# Reading a minibinder's interface with UPF0102 protein FGL98_13345

The starting design is a 72-residue minibinder that lays its first helix across strands and a neighboring loop of its target, UPF0102 protein FGL98_13345. All structures here are predicted, and shifts in binding are computed from them rather than measured.

Target sequence: MTDVSPPAAKEPGAERRRADPRHDLGRRGEETAARYLQSRGLVLIDRNWRCREGEIDIVALDEGADTLVVVEVKTRTSTRFGTPVEAVTPVKAARLRRLASCWLRDHPLGVARVRIDVIGVLAPRGGRPQITHISDVTS

Starting design: MTKEEMEKLLDDIQRDSRIALYDLEKALIRRVEAKGGEDAEEKIKEIKESIQAIQNKVDAIYDELMALIRAL

The predicted pose of the binder on its target:
């Protein structure tokens, strides 16, 4: 089940409402990435946007460059499996650019450029998160 | 309206506000640049600061309302 519907009302004796640990990790990772992007001067426009063709984790503006930035966030708890940020394949990059076009069709906004970024968040259970930011992965 | 629908609506409002403010900022700056004058740079700085102040307030209100919705 990929759709976690929020409960409409609390039920007596319902199990605790702690979210799935994987959902909590992903949410914390996206929050960490969002704060990082804001600290870099980006304006966050949209989050977790979905359409028929897929989803975008974060949509942001680099106002000084007049650029829409589509951001993919990848969260890990350990470096055991290699780098926290995997390279975006050409197929994935092309899909993200198509999703950016879909987003702009639904939200007309005059920008000179579109760019794809990847944020890797290493969020160990007992440590501070670490960010890896790969800008403009299709350049 | 469900809690999820309220959250979605607030997200839509924040996004649309950010888009509108960005477009307005660019339009205002373009008009100051086209008019020119000795004070153009000062006016552009004032425009940017005013737009940023509005954006900050929208974000703060979004955070407050989202917290209230989630507590329902």
């Amino acid at each position: 089940m990929t759709d976690v519907s929020p409960p409409a009302a609390k039920e007596p004796g319902a199990e605790r409402r702690r979210a799935d640990p994987r959902h909590d990790l992903g949410r914390r990772g996206e929050e960490t990435a969002a704060r990082y992007l804001q600290s870099r001067g980006l304006v966050l426009i949209d989050r977790n946007w979905r359409c028929r063709e897929g989803e975008i984790d974060i949509v942001a503006l680099d106002e000084g460059a007049d650029t829409l930035v589509v951001v993919e966030v990848k969260t890990r708890t350990s470096t055991r499996f290699g780098t926290p940020v995997e390279a975006v394949t050409p197929v994935k990059a092309a899909r993200l650019r198509r999703l950016a076009s879909c987003w702009l069709r639904d939200h007309p906004l005059g920008v000179a450029r579109v760019r794809i970024d990847v944020i890797g968040v290493l969020a160990p259970r007992g440590g501070r998160p670490q960010i890896t930011h790969i800008s403009d992965v299709t350049s | 309206m469900t809690k999820e629908e309220m959250e979605k609506l607030l997200d839509d409002i924040q996004r649309d506000s950010r888009i509108a403010l960005y477009d307005l900022e660019k339009a205002l700056i373009r008009r100051v640049e086209a008019k020119g004058g000795e004070d153009a740079e000062e006016k552009i700085k004032e425009i940017k600061e005013s737009i940023q102040a509005i954006q900050n307030k929208v974000d703060a209100i979004y955070d407050e309302l989202m917290a209230l919705i989630r507590a329902l």

Binder R15 forms a salt bridge with target D46, while binder R18, I19 and Y22 cover a hydrophobic surface that includes target I45, L61, W103 and L109. Farther along, binder E25 lies near target E63, and binder K26 pairs with target D66. Every change below is made to the binder, starting from the current lead, the best design up to that point.

## The middle and flanks of helix 1

What happens with R18L and I19M?

Predicted binding is weaker, so the starting design stays. The original side chains both rest on target I45, and I19 also meets target W103 and L109. The new design cannot be placed reliably, which leaves the cause uncertain.

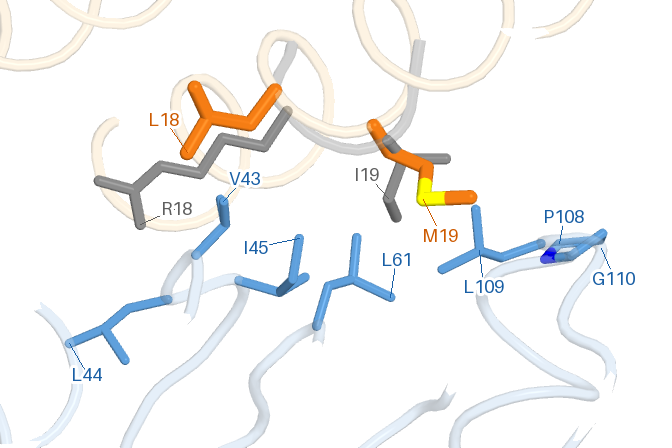
R18L and I19M are overlaid on the earlier pose near target I45 and L109, with old side chains gray, new ones orange and target residues blue. These views use one predicted model apiece and draw its polar contacts as dashes; the text counts only contacts that most of the models share.

How do D11N and E25K fare?

They come out ahead in the prediction and give the current lead. Position 25 trades a like-charge encounter with target E63 for a salt bridge, while position 11 has no stable contact before or after. The charge reversal is the likelier explanation, though it is not tested alone.

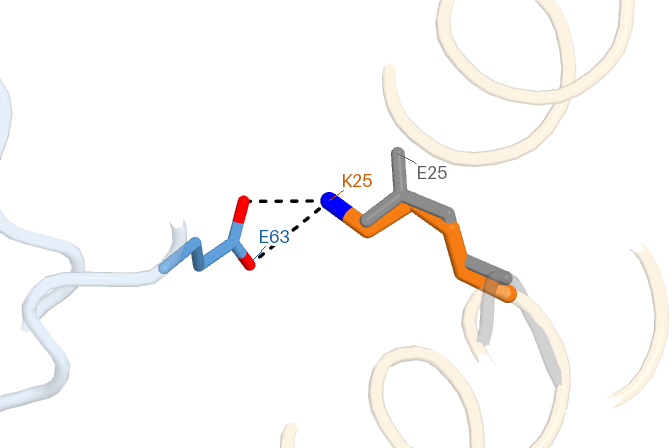
E25K is shown beside target E63.

What do Q14H and K57E do?

Their predicted effect is negative, and neither is kept. Neither position 14 on helix 1 nor position 57 on helix 2 consistently touches the target in either design, so the contacts do not explain the loss.

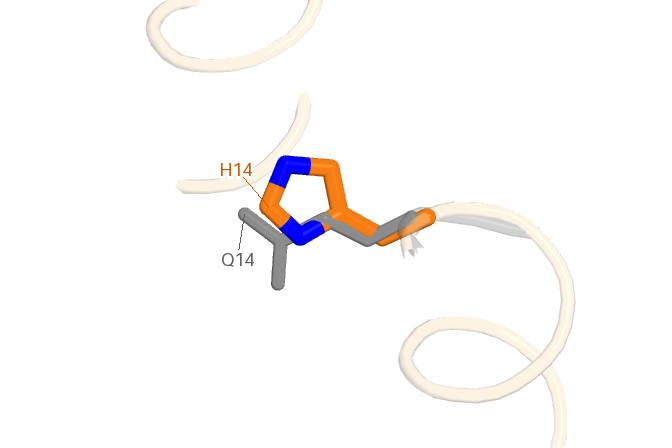
Q14H is shown with no target residue near enough to draw.

What follows from R15Y, D16L and K25R?

Predicted binding is much weaker, and the current lead stands. R15 normally pairs with target D46, D16 grazes target H107, and K25 pairs with target E63. No dependable arrangement emerges afterward. Tyrosine cannot supply arginine's positive charge, which may account for part of the drop.

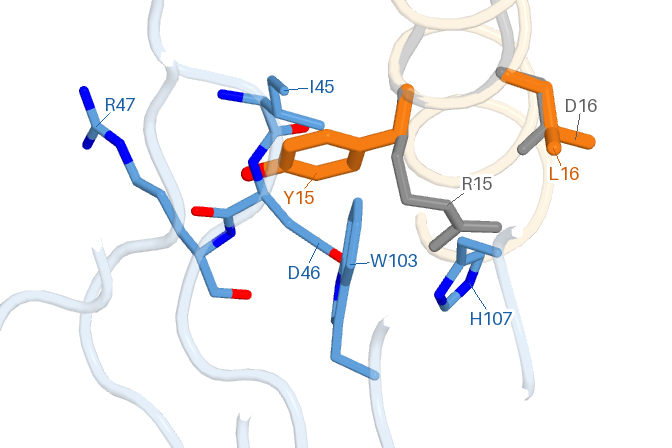
R15Y and D16L are overlaid on the earlier pose near target D46, W103 and H107.

How does a design with I19F and K26Q compare?

It falls far behind in the prediction and is set aside. I19 nestles among target I45, W103, H107 and L109, while K26 engages target D66 and the G110 backbone. The new placement is uncertain, but phenylalanine may crowd the hydrophobic patch, and neutral glutamine cannot form a salt bridge.

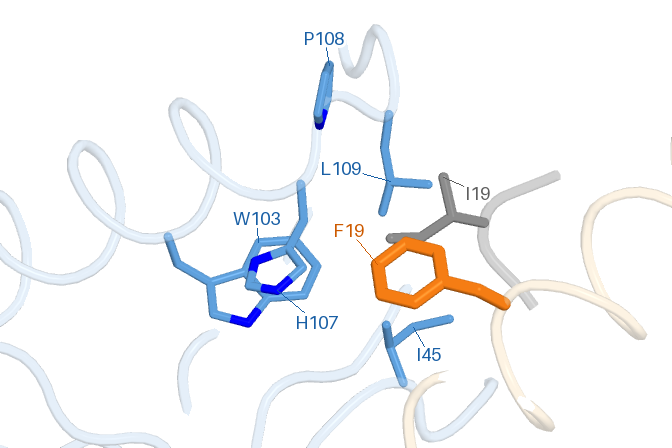
I19F is shown among target I45, W103, H107 and L109.

What about I19V with Y22V?

Predicted binding is essentially unchanged, so the current lead stays. V19 keeps target W103 and L109 but loses I45 and H107. V22 keeps target L61 and L109 but gives up E63 and the hydrogen bond to D66. The remaining packing, with a new hydrogen bond from binder K26 to the target L109 backbone, may compensate.

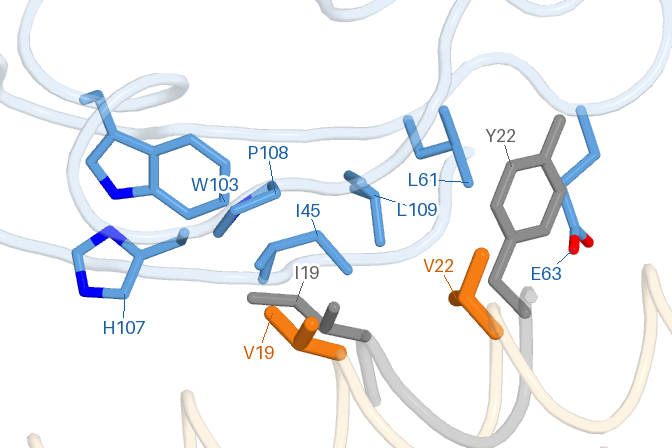
I19V and Y22V are shown with target I45, L61, W103 and L109.

Where do T2S, R18M and D23H take the design?

They are predicted to boost binding greatly, and all three enter the current lead. M18 gives up arginine's contacts with target L44 but lies against V43 and I45, a good match for its flexible, nonpolar chain. Where D23 only brushes the target loop, H23 hydrogen-bonds to the P108 backbone and leans on L109. Position 2 makes no lasting contact.

Elsewhere, binder N11 and Q14 gain hydrogen bonds to target R47, and binder R15 gains a backbone bond to target I45. Binder Y22 loses target E63, and binder K26 loses target G110. The helix may be settling into a better fit, but no single change can take the credit.

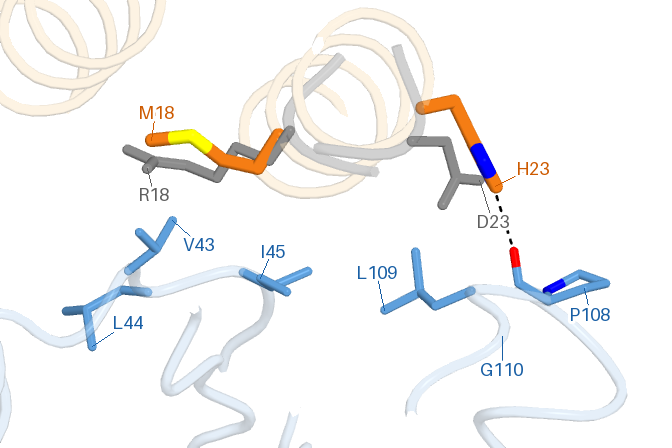
R18M and D23H are shown with target V43, I45, P108 and L109.

## Contacts across both helices

What comes of K26I, Q55R and D59P?

The predicted effect is negative, and the changes are dropped. R55 stays against target V43 and adds a salt bridge to E63, but I26 loses the bridge to target D66. P59 replaces a hydrogen bond to target Q38 with packing and may distort helix 2. Binder Q14, M18 and Y22 also lose contacts.

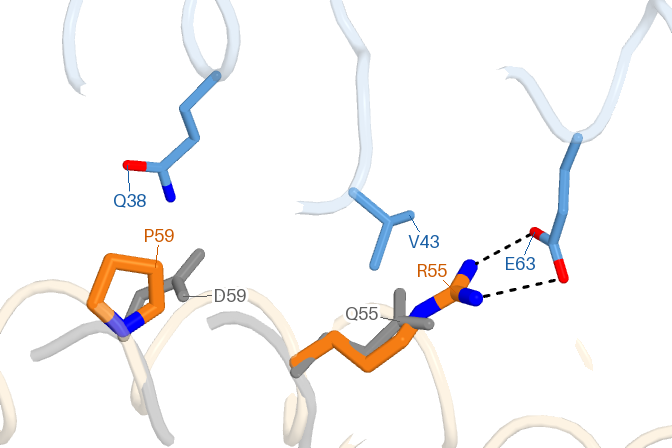
Q55R and D59P are shown with target Q38, V43 and E63.

How do R15L, M18L and H23F affect the interface?

They are predicted to diminish binding sharply and are not retained. The design has no trustworthy placement. Leucine cannot reproduce R15's polar bonds to target D46 and H107, nor phenylalanine H23's bond to target P108, which suggests that hydrophobic bulk is a poor substitute here.

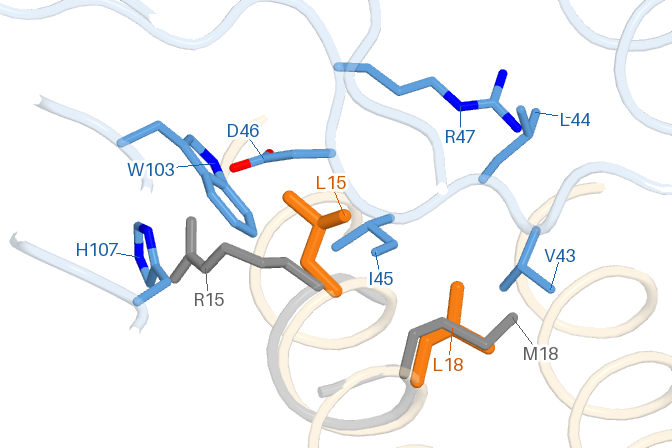
R15L and M18L are overlaid on the earlier pose near target V43, I45, D46 and H107.

What results from K25L, Y62L and R70K?

Predicted binding is far weaker, leaving the current lead in place. L25 touches target E63 without pairing with its charge, and L62 loses tyrosine's packing against target R47. Binder Q14 also lets go of that arginine, and binder D63 loses its bridge to target R35. K70 keeps the bridge to target E31 and avoids the like charge of target R27, apparently too little to compensate.

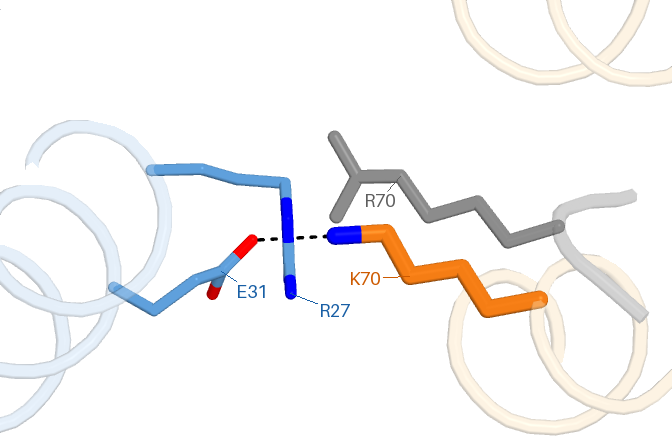
R70K is shown with target R27 and E31.

How do S2A and Y62D turn out?

The predicted effect is strongly negative, so both are discarded. Position 2 still has no stable contact. D62 fails to engage target R47 despite its opposite charge, and binder N11 and Q14 lose their hydrogen bonds to that residue. As with Y62L, this suggests that the tyrosine ring helps hold target R47 in position.

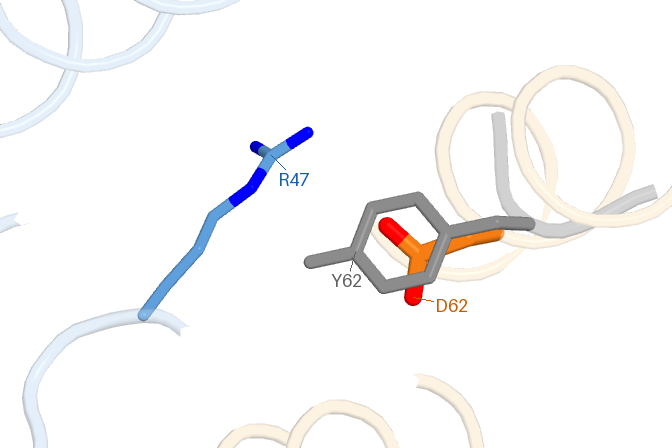
Y62D is shown beside target R47.

## The target's strand and loop

What is the effect of N11Q and H23W?

This design lands well behind in the prediction and is not adopted. The longer Q11 only skims target R47, losing asparagine's bond to its backbone. W23 preserves the contacts with target P108 and L109, but binder Y22 and K26 lose their bonds to target D66, and Y22 switches its backbone partner from target L109 to G110. The larger ring may displace its neighbors.

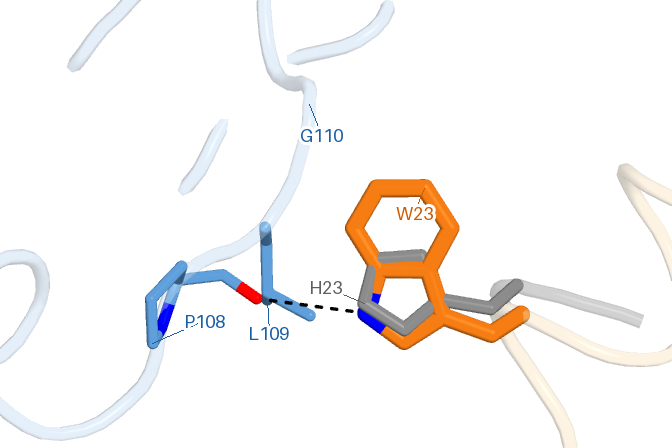
H23W is shown with target P108, L109 and G110.

How does the design respond to Q14W, M18L and D59Q?

Predicted binding drops steeply, and the current lead remains. W14 spreads over target I45, D46 and R47 but forfeits the hydrogen bond to R47. L18 keeps target I45 without reaching V43, and Q59 no longer hydrogen-bonds to target Q38. Binder R15 and Y22 lose hydrogen bonds too, so the added packing seems insufficient to cover the losses.

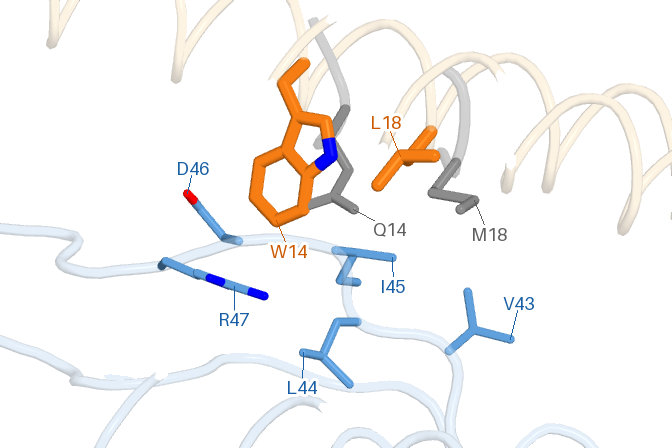
Q14W and M18L are shown with target V43, I45, D46 and R47.

What do R15E, H23R and D63E bring?

They bring a large predicted loss and are left behind. In the current lead, these positions bond to target D46, P108 and R35, respectively. The new contacts cannot be established, although E15 would plausibly be repelled by target D46.

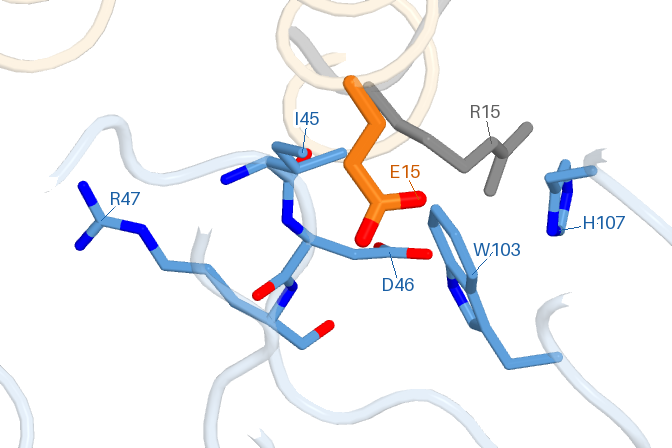
R15E is overlaid on the earlier pose near target D46, W103 and H107.

How do I19H, H23L and Q55M compare with the current lead?

They come out far behind in the prediction and are not kept. H19 bonds to the target P108 backbone but leaves I45 and W103, while L23 retains only packing on target L109. M55 still meets target V43, and binder Y22 and D59 lose hydrogen bonds. Poorer coverage of the hydrophobic patch may contribute, although V19 also loses target I45 in a design with no predicted penalty.

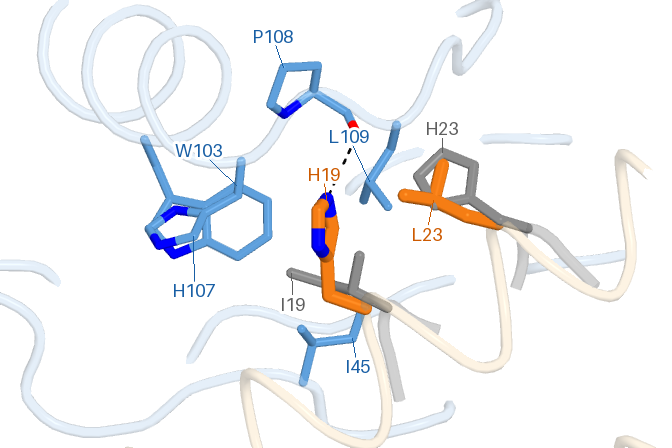
I19H and H23L are shown with target I45, W103, P108 and L109.

What happens with N11D, R15H and Y22I?

Predicted binding is much weaker, and the changes are rejected. D11 loses the bond to the target R47 backbone. H15 hydrogen-bonds to target D46 and H107 but lacks arginine's salt bridge and its packing on I45 and W103. I22 rests on target I45 and L61 without tyrosine's hydrogen bonds. Binder H23 and K26 also lose their bonds to target P108 and D66, so the loss is probably shared.

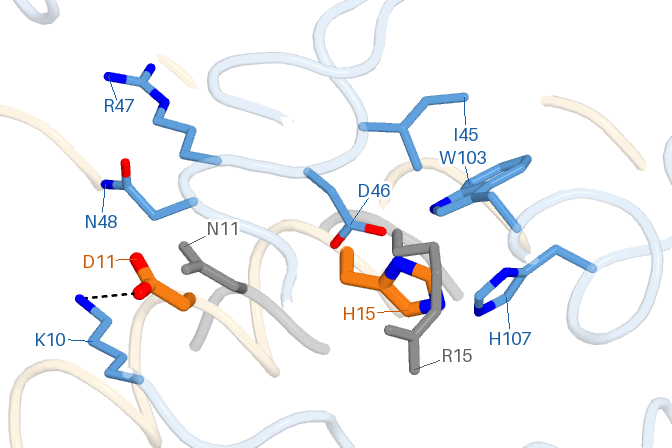
R15H and N11D are shown with target I45, D46, R47 and H107.

## The whole interface

The best design carries T2S, D11N, R18M, D23H and E25K. Its interface is modelled with confidence, and its predicted binding is far stronger than that of the starting design.

Final design: MSKEEMEKLLNDIQRDSMIALYHLKKALIRRVEAKGGEDAEEKIKEIKESIQAIQNKVDAIYDELMALIRAL

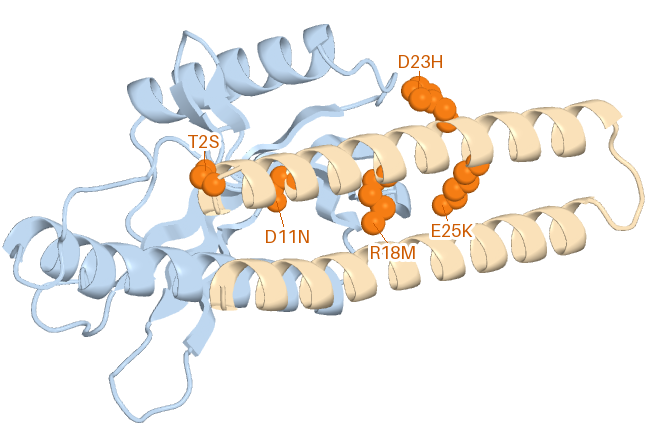
The final complex is shown with the target pale blue, the binder pale orange and side chains that differ from the start as orange spheres.

The predictions favor a hydrophobic center bordered by well-matched polar groups, though grouped changes make individual roles inferences. On helix 1, nonpolar M18 and I19 cover target V43, I45, W103 and L109, while Y22 and H23 combine ring packing with hydrogen bonds to the target loop. Valines at 19 and 22 are tolerated together.

Around that center, the favored design sets positive R15, K25 and K26 against target D46, E63 and D66. Target R47 is met by the binder's amides N11 and Q14 and its aromatic Y62. Helix 2 adds acidic D59 and D63 opposite target Q38 and R35, and a positive residue at 70 opposite target E31.

The predictions argue against replacing binder R15 or Y62, removing the charge at 25 or 26, placing leucine at 18, or putting rings at 19 and larger rings at 23. Designs that add packing while giving up these polar bonds tend to fall behind.